Side-chain preferences of a minibinder against 2-oxoglutarate dehydrogenase E1

A phenylalanine on a short helical stretch of the target stood out at this site, lying beneath both helices of a 72-residue minibinder. The target was a bacterial 2-oxoglutarate dehydrogenase E1, possibly a single domain of it. All structures and binding outcomes here were computed, and none was measured experimentally.

Target sequence: MKAISLWQPWASLIMTGAKKIETRGWPTKYRGPLVICAAKGGLSKGELIHQLCFWHFQGGLAPLVGLPLNLTGTSWPGVKAEHLPFGAALGTVDLVDCIPTDKLTLGQIGTDSPFGDFSLGRFGWILENVRPFDKPMPVVGRQGLFNFDVE

Starting binder: QLTYRQKLMRQIKKIQEFQSEQIKELKKELSTEKDPEKRKEIEKLIEQLEKMYPNGSEFYKMLEKEEKEENQ

Predicted structure:
């Protein structure tokens, strides 16, 4: 099964359903099941604390603390760095399309606009059907699109 | 070199500019859309984006205040 790795909190935003488009500087022809991995590294502790103060991220991560997804940011669920798994496979999604960012409509981007870089020359990987694992599965992170055995 | 707070402030500004353009163009599209189902979809997305937009501005102001306090 193919996999990709992301820094937190973007990996968990995919797994809650808040982030439906992964933006990358490169396209793929792969379609089908995709394992979402949270990188071991990424933002420093201080950087992550600042990122988690962004209301869109709080509302998008609300399911991690047992609350409904809320993309409007009208509540503060109190998601902390400790709620985020690192160095682990989180679950699967379906990669259903890969669209150049200049061919995505503003409606297609929708509420994903805070969670990706939709600048010209990039690609939106369209994700559907989020399937979280019961527990994160420890992994050694790799770059790009890589093979991962879920068994 | 930019601190992560300064990089985040720049990112938020880009997001706010993008969302402002989203709202503007969706409202323009709504003014000519005749299909009732498509109109409902556009209206719902505009409502969602308008709620997201003010919260981004408040977060930017909070970071800006922290930046000023740390520099003085």
């Amino acid at each position: 099964m193919k996999a990709i790795s992301l820094w937190q909190p973007w990996a968990s935003l995919i797994m809650t359903g808040a982030k439906k488009i992964e933006t990358r500087g490169w396209p793929t022809k792969y379609r089908g099941p995709l394992v979402i991995c949270a990188a071991k590294g990424g933002l420093s502790k201080g950087e992550l604390i600042h990122q988690l103060c962004f209301w869109h991220f709080q509302g998008g991560l609300a399911p991690l603390v047992g609350l409904p997804l809320n993309l409007t940011g009208t509540s503060w669920p109190g998601v902390k760095a400790e709620h985020l798994p690192f160095g682990a496979a989180l679950g699967t999604v379906d990669l259903v399309d890969c669209i150049p960012t200049d061919k995505l409509t503003l409606g297609q981007i929708g509420t994903d606009s805070p969670f990706g870089d939709f600048s010209l020359g990039r690609f939106g990987w369209i994700l559907e059907n989020v399937r979280p694992f019961d527990k994160p599965m420890p992994v050694v992170g790799r770059q790009g699109l890589f093979n991962f055995d879920v068994e | 070199q930019l601190t992560y707070r300064q990089k985040l402030m720049r990112q938020i500004k880009k997001i706010q500019e993008f969302q402002s353009e989203q709202i503007k163009e969706l409202k323009k599209e709504l003014s000519t859309e005749k299909d009732p189902e498509k109109r409902k979809e556009i209206e719902k997305l505009i409502e969602q984006l308008e709620k997201m937009y003010p919260n981004g501005s408040e977060f930017y102001k909070m970071l800006e205040k922290e930046e000023k306090e740390e520099n003085q």

That phenylalanine, target F54, initially met binder I12 and I15 from helix 1 and F59 from helix 2. Nearby, binder Y4 and L8 covered target E47, H50 and Q51, while binder F18, Q22 and L45 engaged a second patch around target L106 to S113. Edits always refer to the binder, and each mutant was compared with the template, the best design up to that point.

Relative to the starting template, L8->F was predicted to favor complex formation. The helix 1 leucine had rested against target H50 and Q51, whereas the phenylalanine reached H50, C53 and F54. Its broad ring probably suited this partly aromatic surface, although binder Y4 lost a hydrogen bond to target Q51. The edit was kept.

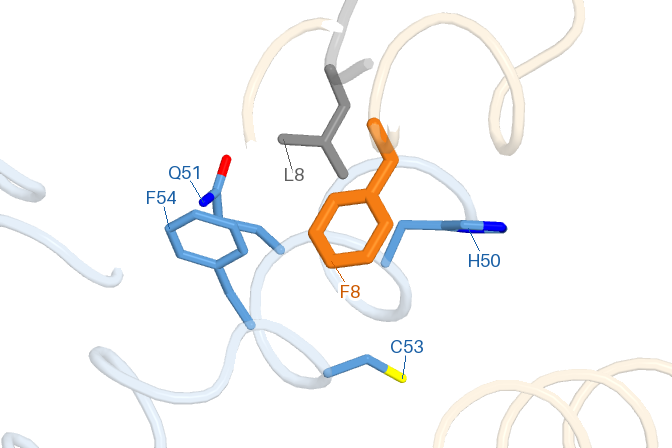
L8->F beside target H50, Q51, C53 and F54, with the old side chain gray, the new one orange and target residues blue. Only one of the repeated predictions is pictured each time, with dashes for its possible hydrogen bonds; only those that persist from model to model count as bonds in the text.

F8->L, Q11->M and Q48->E together rendered the binder far less potent in the prediction, and were dropped. No reliable bound structure emerged. Losing the ring at position 8 may have contributed, but leucine had been tolerated there originally, so the replaced glutamines, which had only grazed target Q51 and T111, were also suspect.

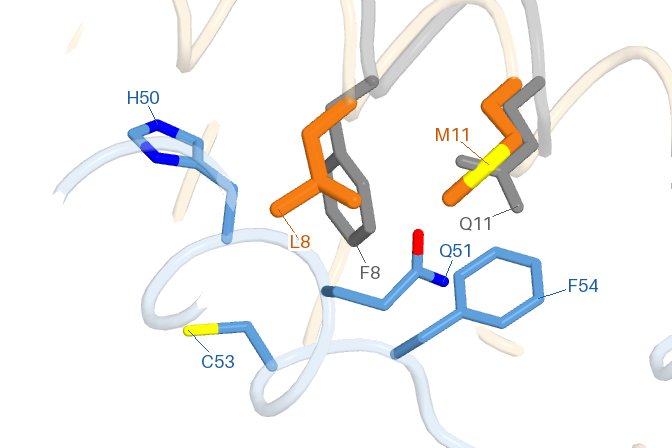
F8->L and Q11->M, overlaid on the earlier pose, near target H50, Q51, C53 and F54.

Once Q11->I, Q48->L, L49->I and E66->D were introduced, the binder became weaker in the model, and the template stood. Binder L49 had contacted target T111, and binder E66 had reached target C53. Without a trustworthy pose, no single edit could be blamed.

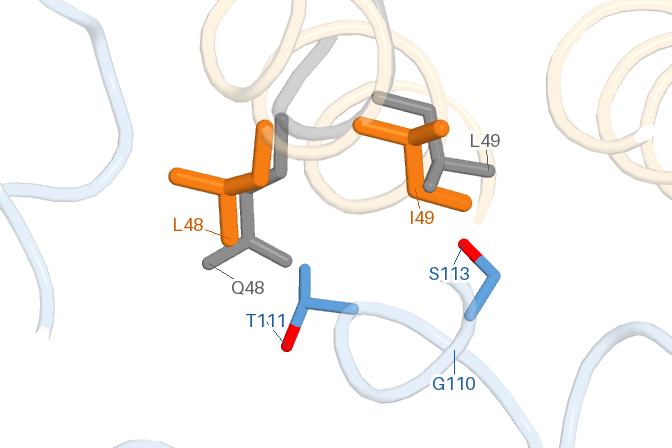
L49->I and Q48->L, overlaid on the earlier pose, near target G110, T111 and S113.

Against the template, the F8->T, I12->V and M52->L mutant was computed to bind much more weakly and was discarded. Its placement was uncertain. Two edits shrank side chains covering target F54, plausibly leaving it underpacked, and the third replaced a methionine spanning target H56, L71, T111 and P114.

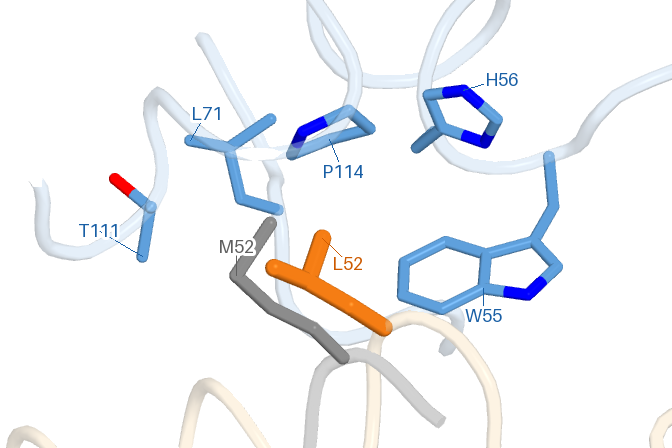
M52->L among target W55, H56, L71, T111 and P114.

Modelling indicated that I12->T, L45->H, L49->V and E67->R greatly weakened the interface, and none was retained. No dependable complex was obtained. Polar groups replaced hydrocarbon over target F54, G107 and G110, which may have been costly to bury, and the glutamate that had hydrogen-bonded to target H50 was removed.

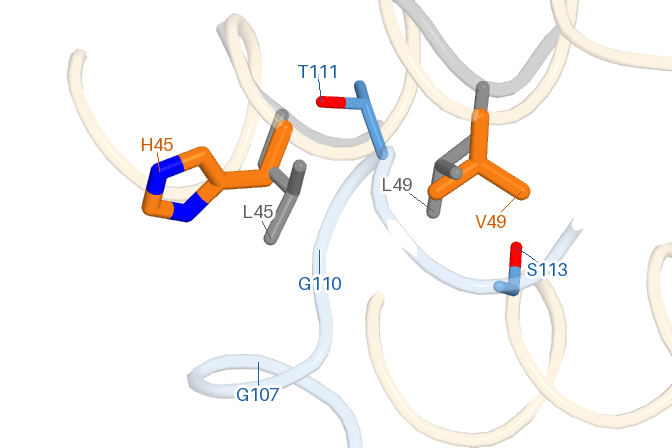
L45->H and L49->V, overlaid on the earlier pose, near target G107, G110, T111 and S113.

With E21->L, affinity was expected to rise. The helix 1 glutamate had only brushed target L106, whereas leucine packed against it. Exchanging a charge for hydrocarbon beside a nonpolar residue was the likely benefit, and this mutant became the template.

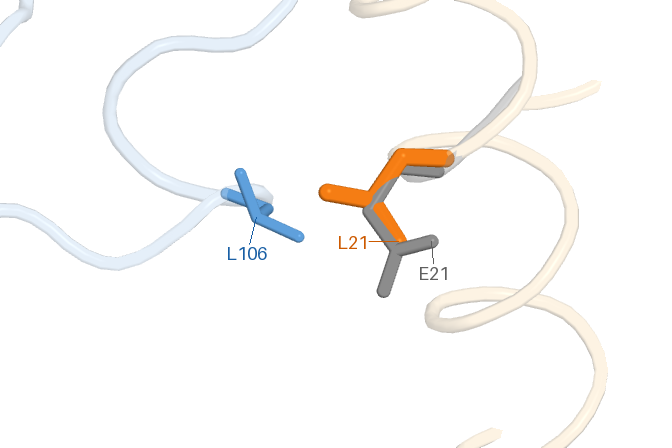
E21->L beside target L106.

Y4->P, P54->E and F59->Y jointly seemed to favor complex formation in the model, and all were carried forward. Binder P4 kept target G46 and E47 but released H50, and binder Y59 kept target C53 and F54 but released F57. The new glutamate made no lasting contact, although neighboring binder N55 gained a hydrogen bond to target Q58. Proline generally fits the start of a helix better than its interior, so the benefit may have been conformational, but no edit was isolated.

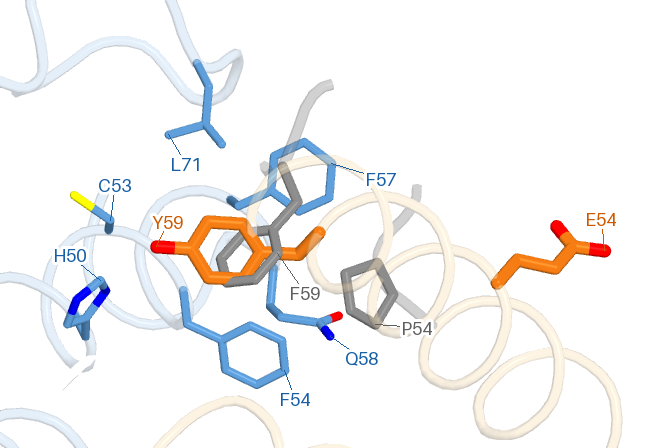
F59->Y and P54->E near target H50, C53, F54, F57, Q58 and L71.

N55->L left the binder neither more nor less potent in the prediction, and was not adopted. Both side chains on helix 2 lay against target F57 and Q58. Leucine gave up the hydrogen bond to Q58, perhaps compensating through nonpolar packing.

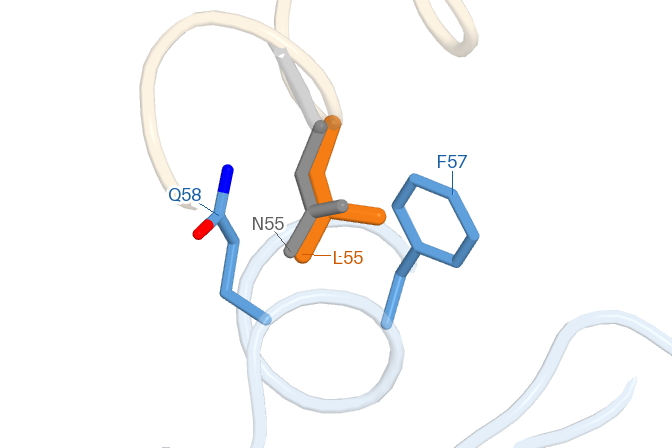
N55->L against target F57 and Q58.

Once P4->Y, N55->W and L63->Y were introduced, the modelled binder became weaker, and the edits were rejected. The tyrosine at position 4 met target H50 instead of G46 and E47, and the one at 63 scarcely reached the target. The tryptophan left target F57 and Q58 for W55, G73 and T74, hydrogen-bonding to the G73 backbone. The salt bridge from binder K7 to target E47 disappeared, suggesting that the added bulk displaced the binder.

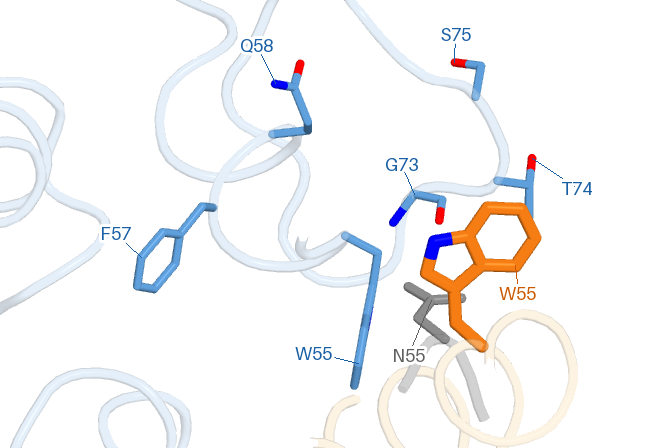
N55->W near target W55, F57, Q58, G73, T74 and S75.

The I12->L, F18->M, Q19->Y and N55->K mutant was predicted to bind about as well as the template, which was retained. Leucine preserved the contact with target F54, while methionine kept target L106 but lost I109 and S113. Tyrosine added a hydrogen bond to target H56 and packing against P114, and lysine moved to target W55. Gains and losses may have cancelled.

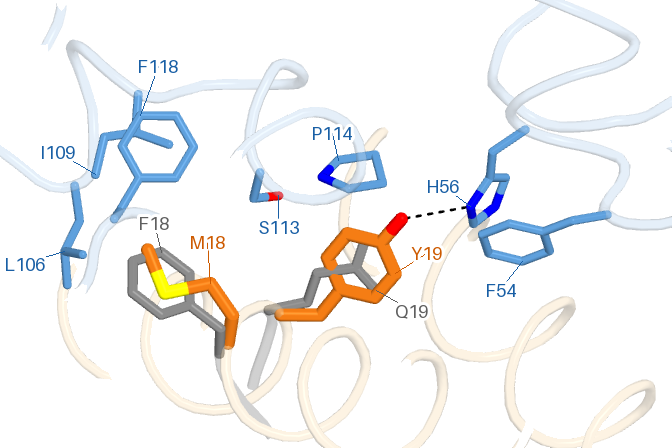
F18->M and Q19->Y near target F54, H56, L106, I109, S113, P114 and F118.

According to the model, I12->L, N55->L, G56->A and E66->Q strengthened the interface, and all entered the template. Binder L12 stayed on target F54, binder L55 stayed on target F57 and Q58, and position 66 remained without stable contact. Alanine packed against target F54, which glycine had barely reached, and may also have stiffened helix 2. N55->L alone had been neutral, so the alanine was a plausible contributor, though it was not tested separately.

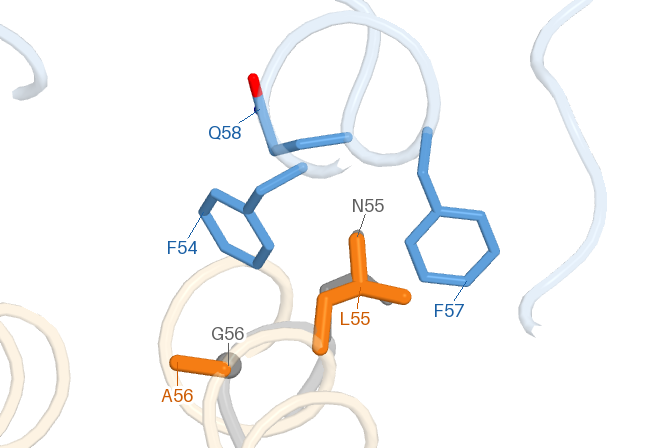
N55->L and G56->A beside target F54, F57 and Q58.

With P4->Y, K7->R, F8->L and L49->Y, predicted affinity fell sharply, and the mutant was set aside. It had no credible pose. Three edits altered residues facing target G46 to F54, including the salt-bridging lysine and the ring at position 8, while the fourth added bulk at target T111. Their effects could not be separated.

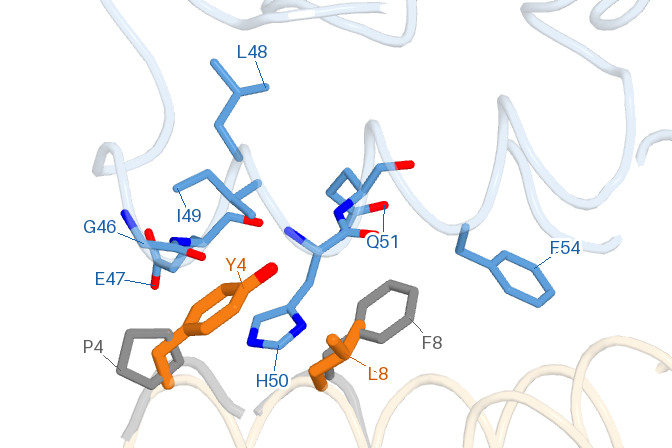
P4->Y and F8->L, overlaid on the earlier pose, near target G46, E47, H50, Q51 and F54.

Relative to the template, Q11->E, F18->G, Q48->N and Y59->R appeared in the model to strongly disfavor complex formation, and were not kept. The bound arrangement was unresolved. Two rings were removed, one from target L106, I109, S113 and F118, the other from target C53 and F54, which probably sacrificed substantial packing. The replaced glutamines had contacted target Q51 and T111.

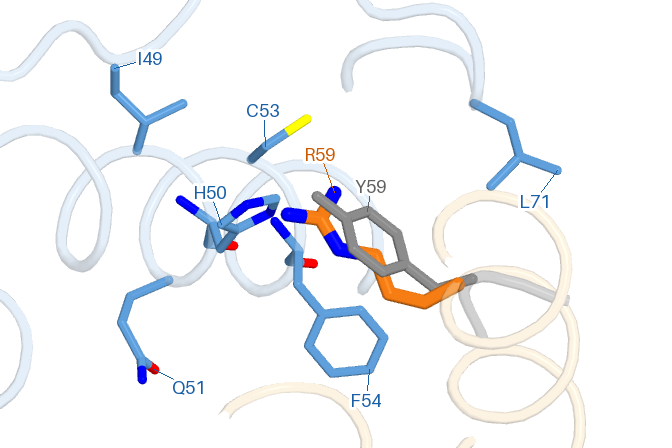
Y59->R, overlaid on the earlier pose, near target H50, Q51, C53, F54 and L71.

E25->A rendered the binder neither more nor less potent by computation, and the template was unchanged. The glutamate had leaned on target L106, which alanine hardly reached. This helix 1 contact apparently contributed little.

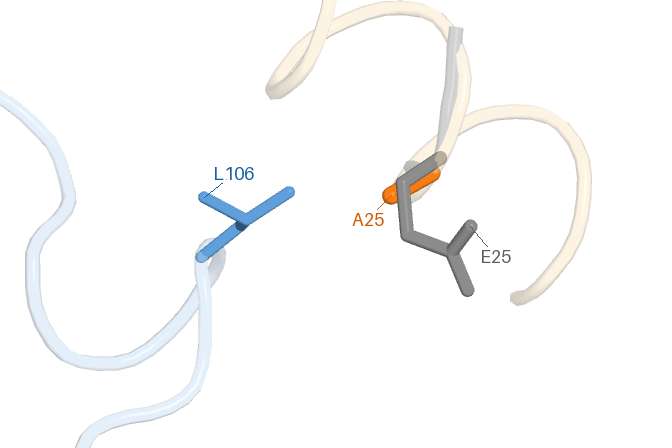
E25->A beside target L106.

Once M52->N was introduced, the predicted binder was neither tighter nor weaker, so methionine stayed. It had packed against target W55, T111 and P114, whereas asparagine hydrogen-bonded to target Q58. That bond, with renewed contact between binder L21 and target L106, may have offset the lost packing.

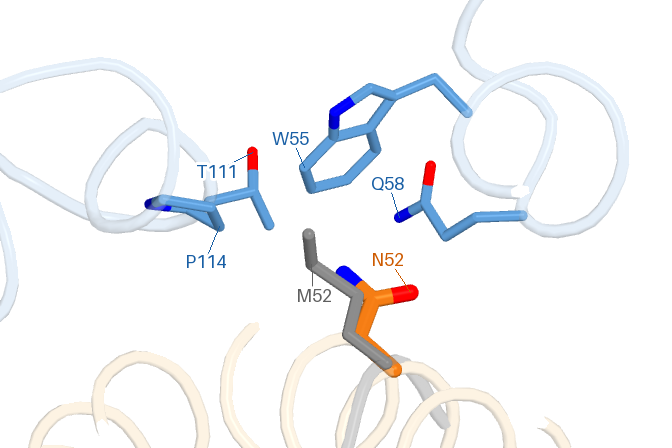
M52->N among target W55, Q58, T111 and P114.

Against the template, the F8->Y mutant was computed to bind far more weakly and was dropped. Tyrosine kept target H50 and F54, lost Q51, and hydrogen-bonded to the E47 backbone. Binder L49 and L55 also lost contact with target T111 and Q58, respectively. Accommodating the hydroxyl may have shifted the binder at a cost the new bond could not repay.

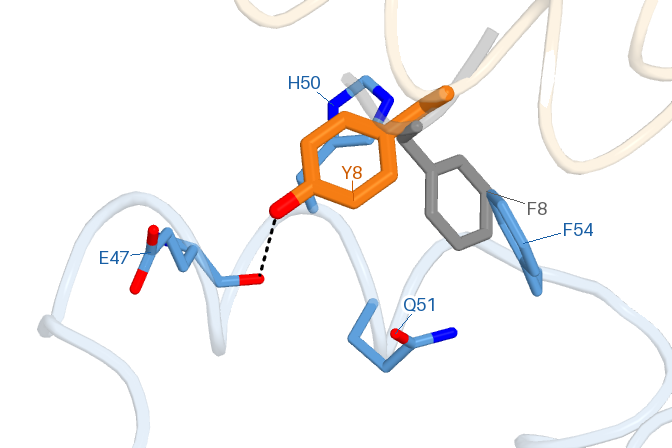
F8->Y near target E47, H50, Q51 and F54.

Modelling indicated that K7->R, F18->W and Q19->N severely weakened the interface, and the template stood. No convincing pose was found. Tryptophan may have been too large for the site formed by target L106, I109, S113 and F118, but the lysine paired with target E47 and the glutamine skimming target S113 and P114 changed as well.

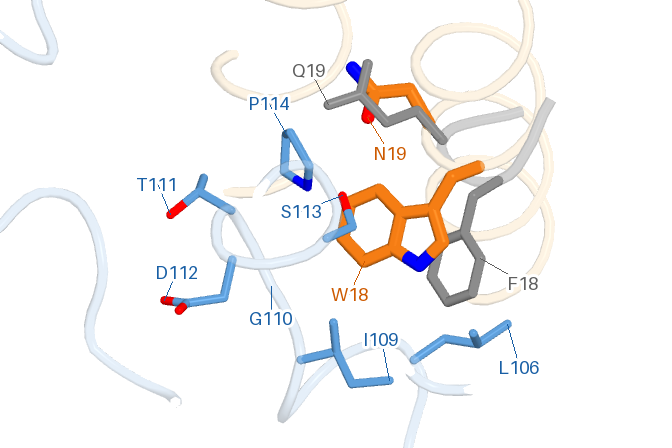
F18->W and Q19->N, overlaid on the earlier pose, near target L106, I109, S113 and P114.

With Q22->K, affinity was expected to fall steeply, and the edit was rejected. The helix 1 glutamine had hydrogen-bonded to target S113 and the backbone of L106 and G110. Lysine only packed against L106, and binder F18 lost target L106, I109 and F118. The amide, both a donor and an acceptor, had probably held this end of the helix in place.

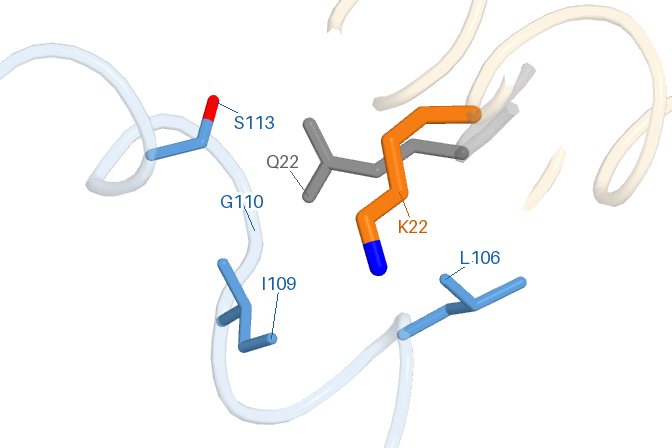
Q22->K near target L106, I109, G110 and S113.

The best design carried Y4->P, L8->F, I12->L, E21->L, P54->E, N55->L, G56->A, F59->Y and E66->Q. It was predicted to bind far better than the starting binder, with a confidently modelled interface.

Final binder: QLTPRQKFMRQLKKIQEFQSLQIKELKKELSTEKDPEKRKEIEKLIEQLEKMYELASEYYKMLEKQEKEENQ

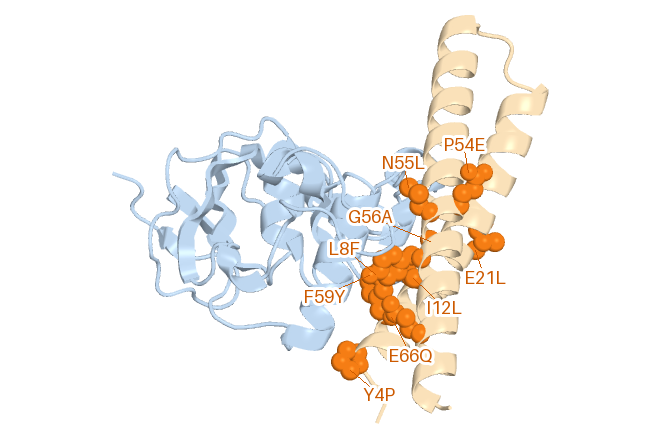
The final complex, with the target pale blue, the binder pale orange and side chains that differ from the start shown as orange spheres.

Overall, the predictions favored close, largely nonpolar coverage of target F54 by binder F8, L12, A56 and Y59, with phenylalanine preferred at 8 over leucine or tyrosine. At the second patch they favored the Q22 amide, beside the F18 ring and a leucine at 21, although the last did not stay on target L106 in the final model. Binder K7 and Q11 supplied polar contacts to target E47 and Q51, and L45 and L49 covered target G107, G110 and T111, but these were changed only in combination. Positions 25, 52 and 55 tolerated different chemistry. The clearest things to avoid were tyrosine at 8 and lysine at 22. Less certainly, the predictions disfavored small or polar replacements for the larger residues covering target F54, and glycine or tryptophan at binder position 18.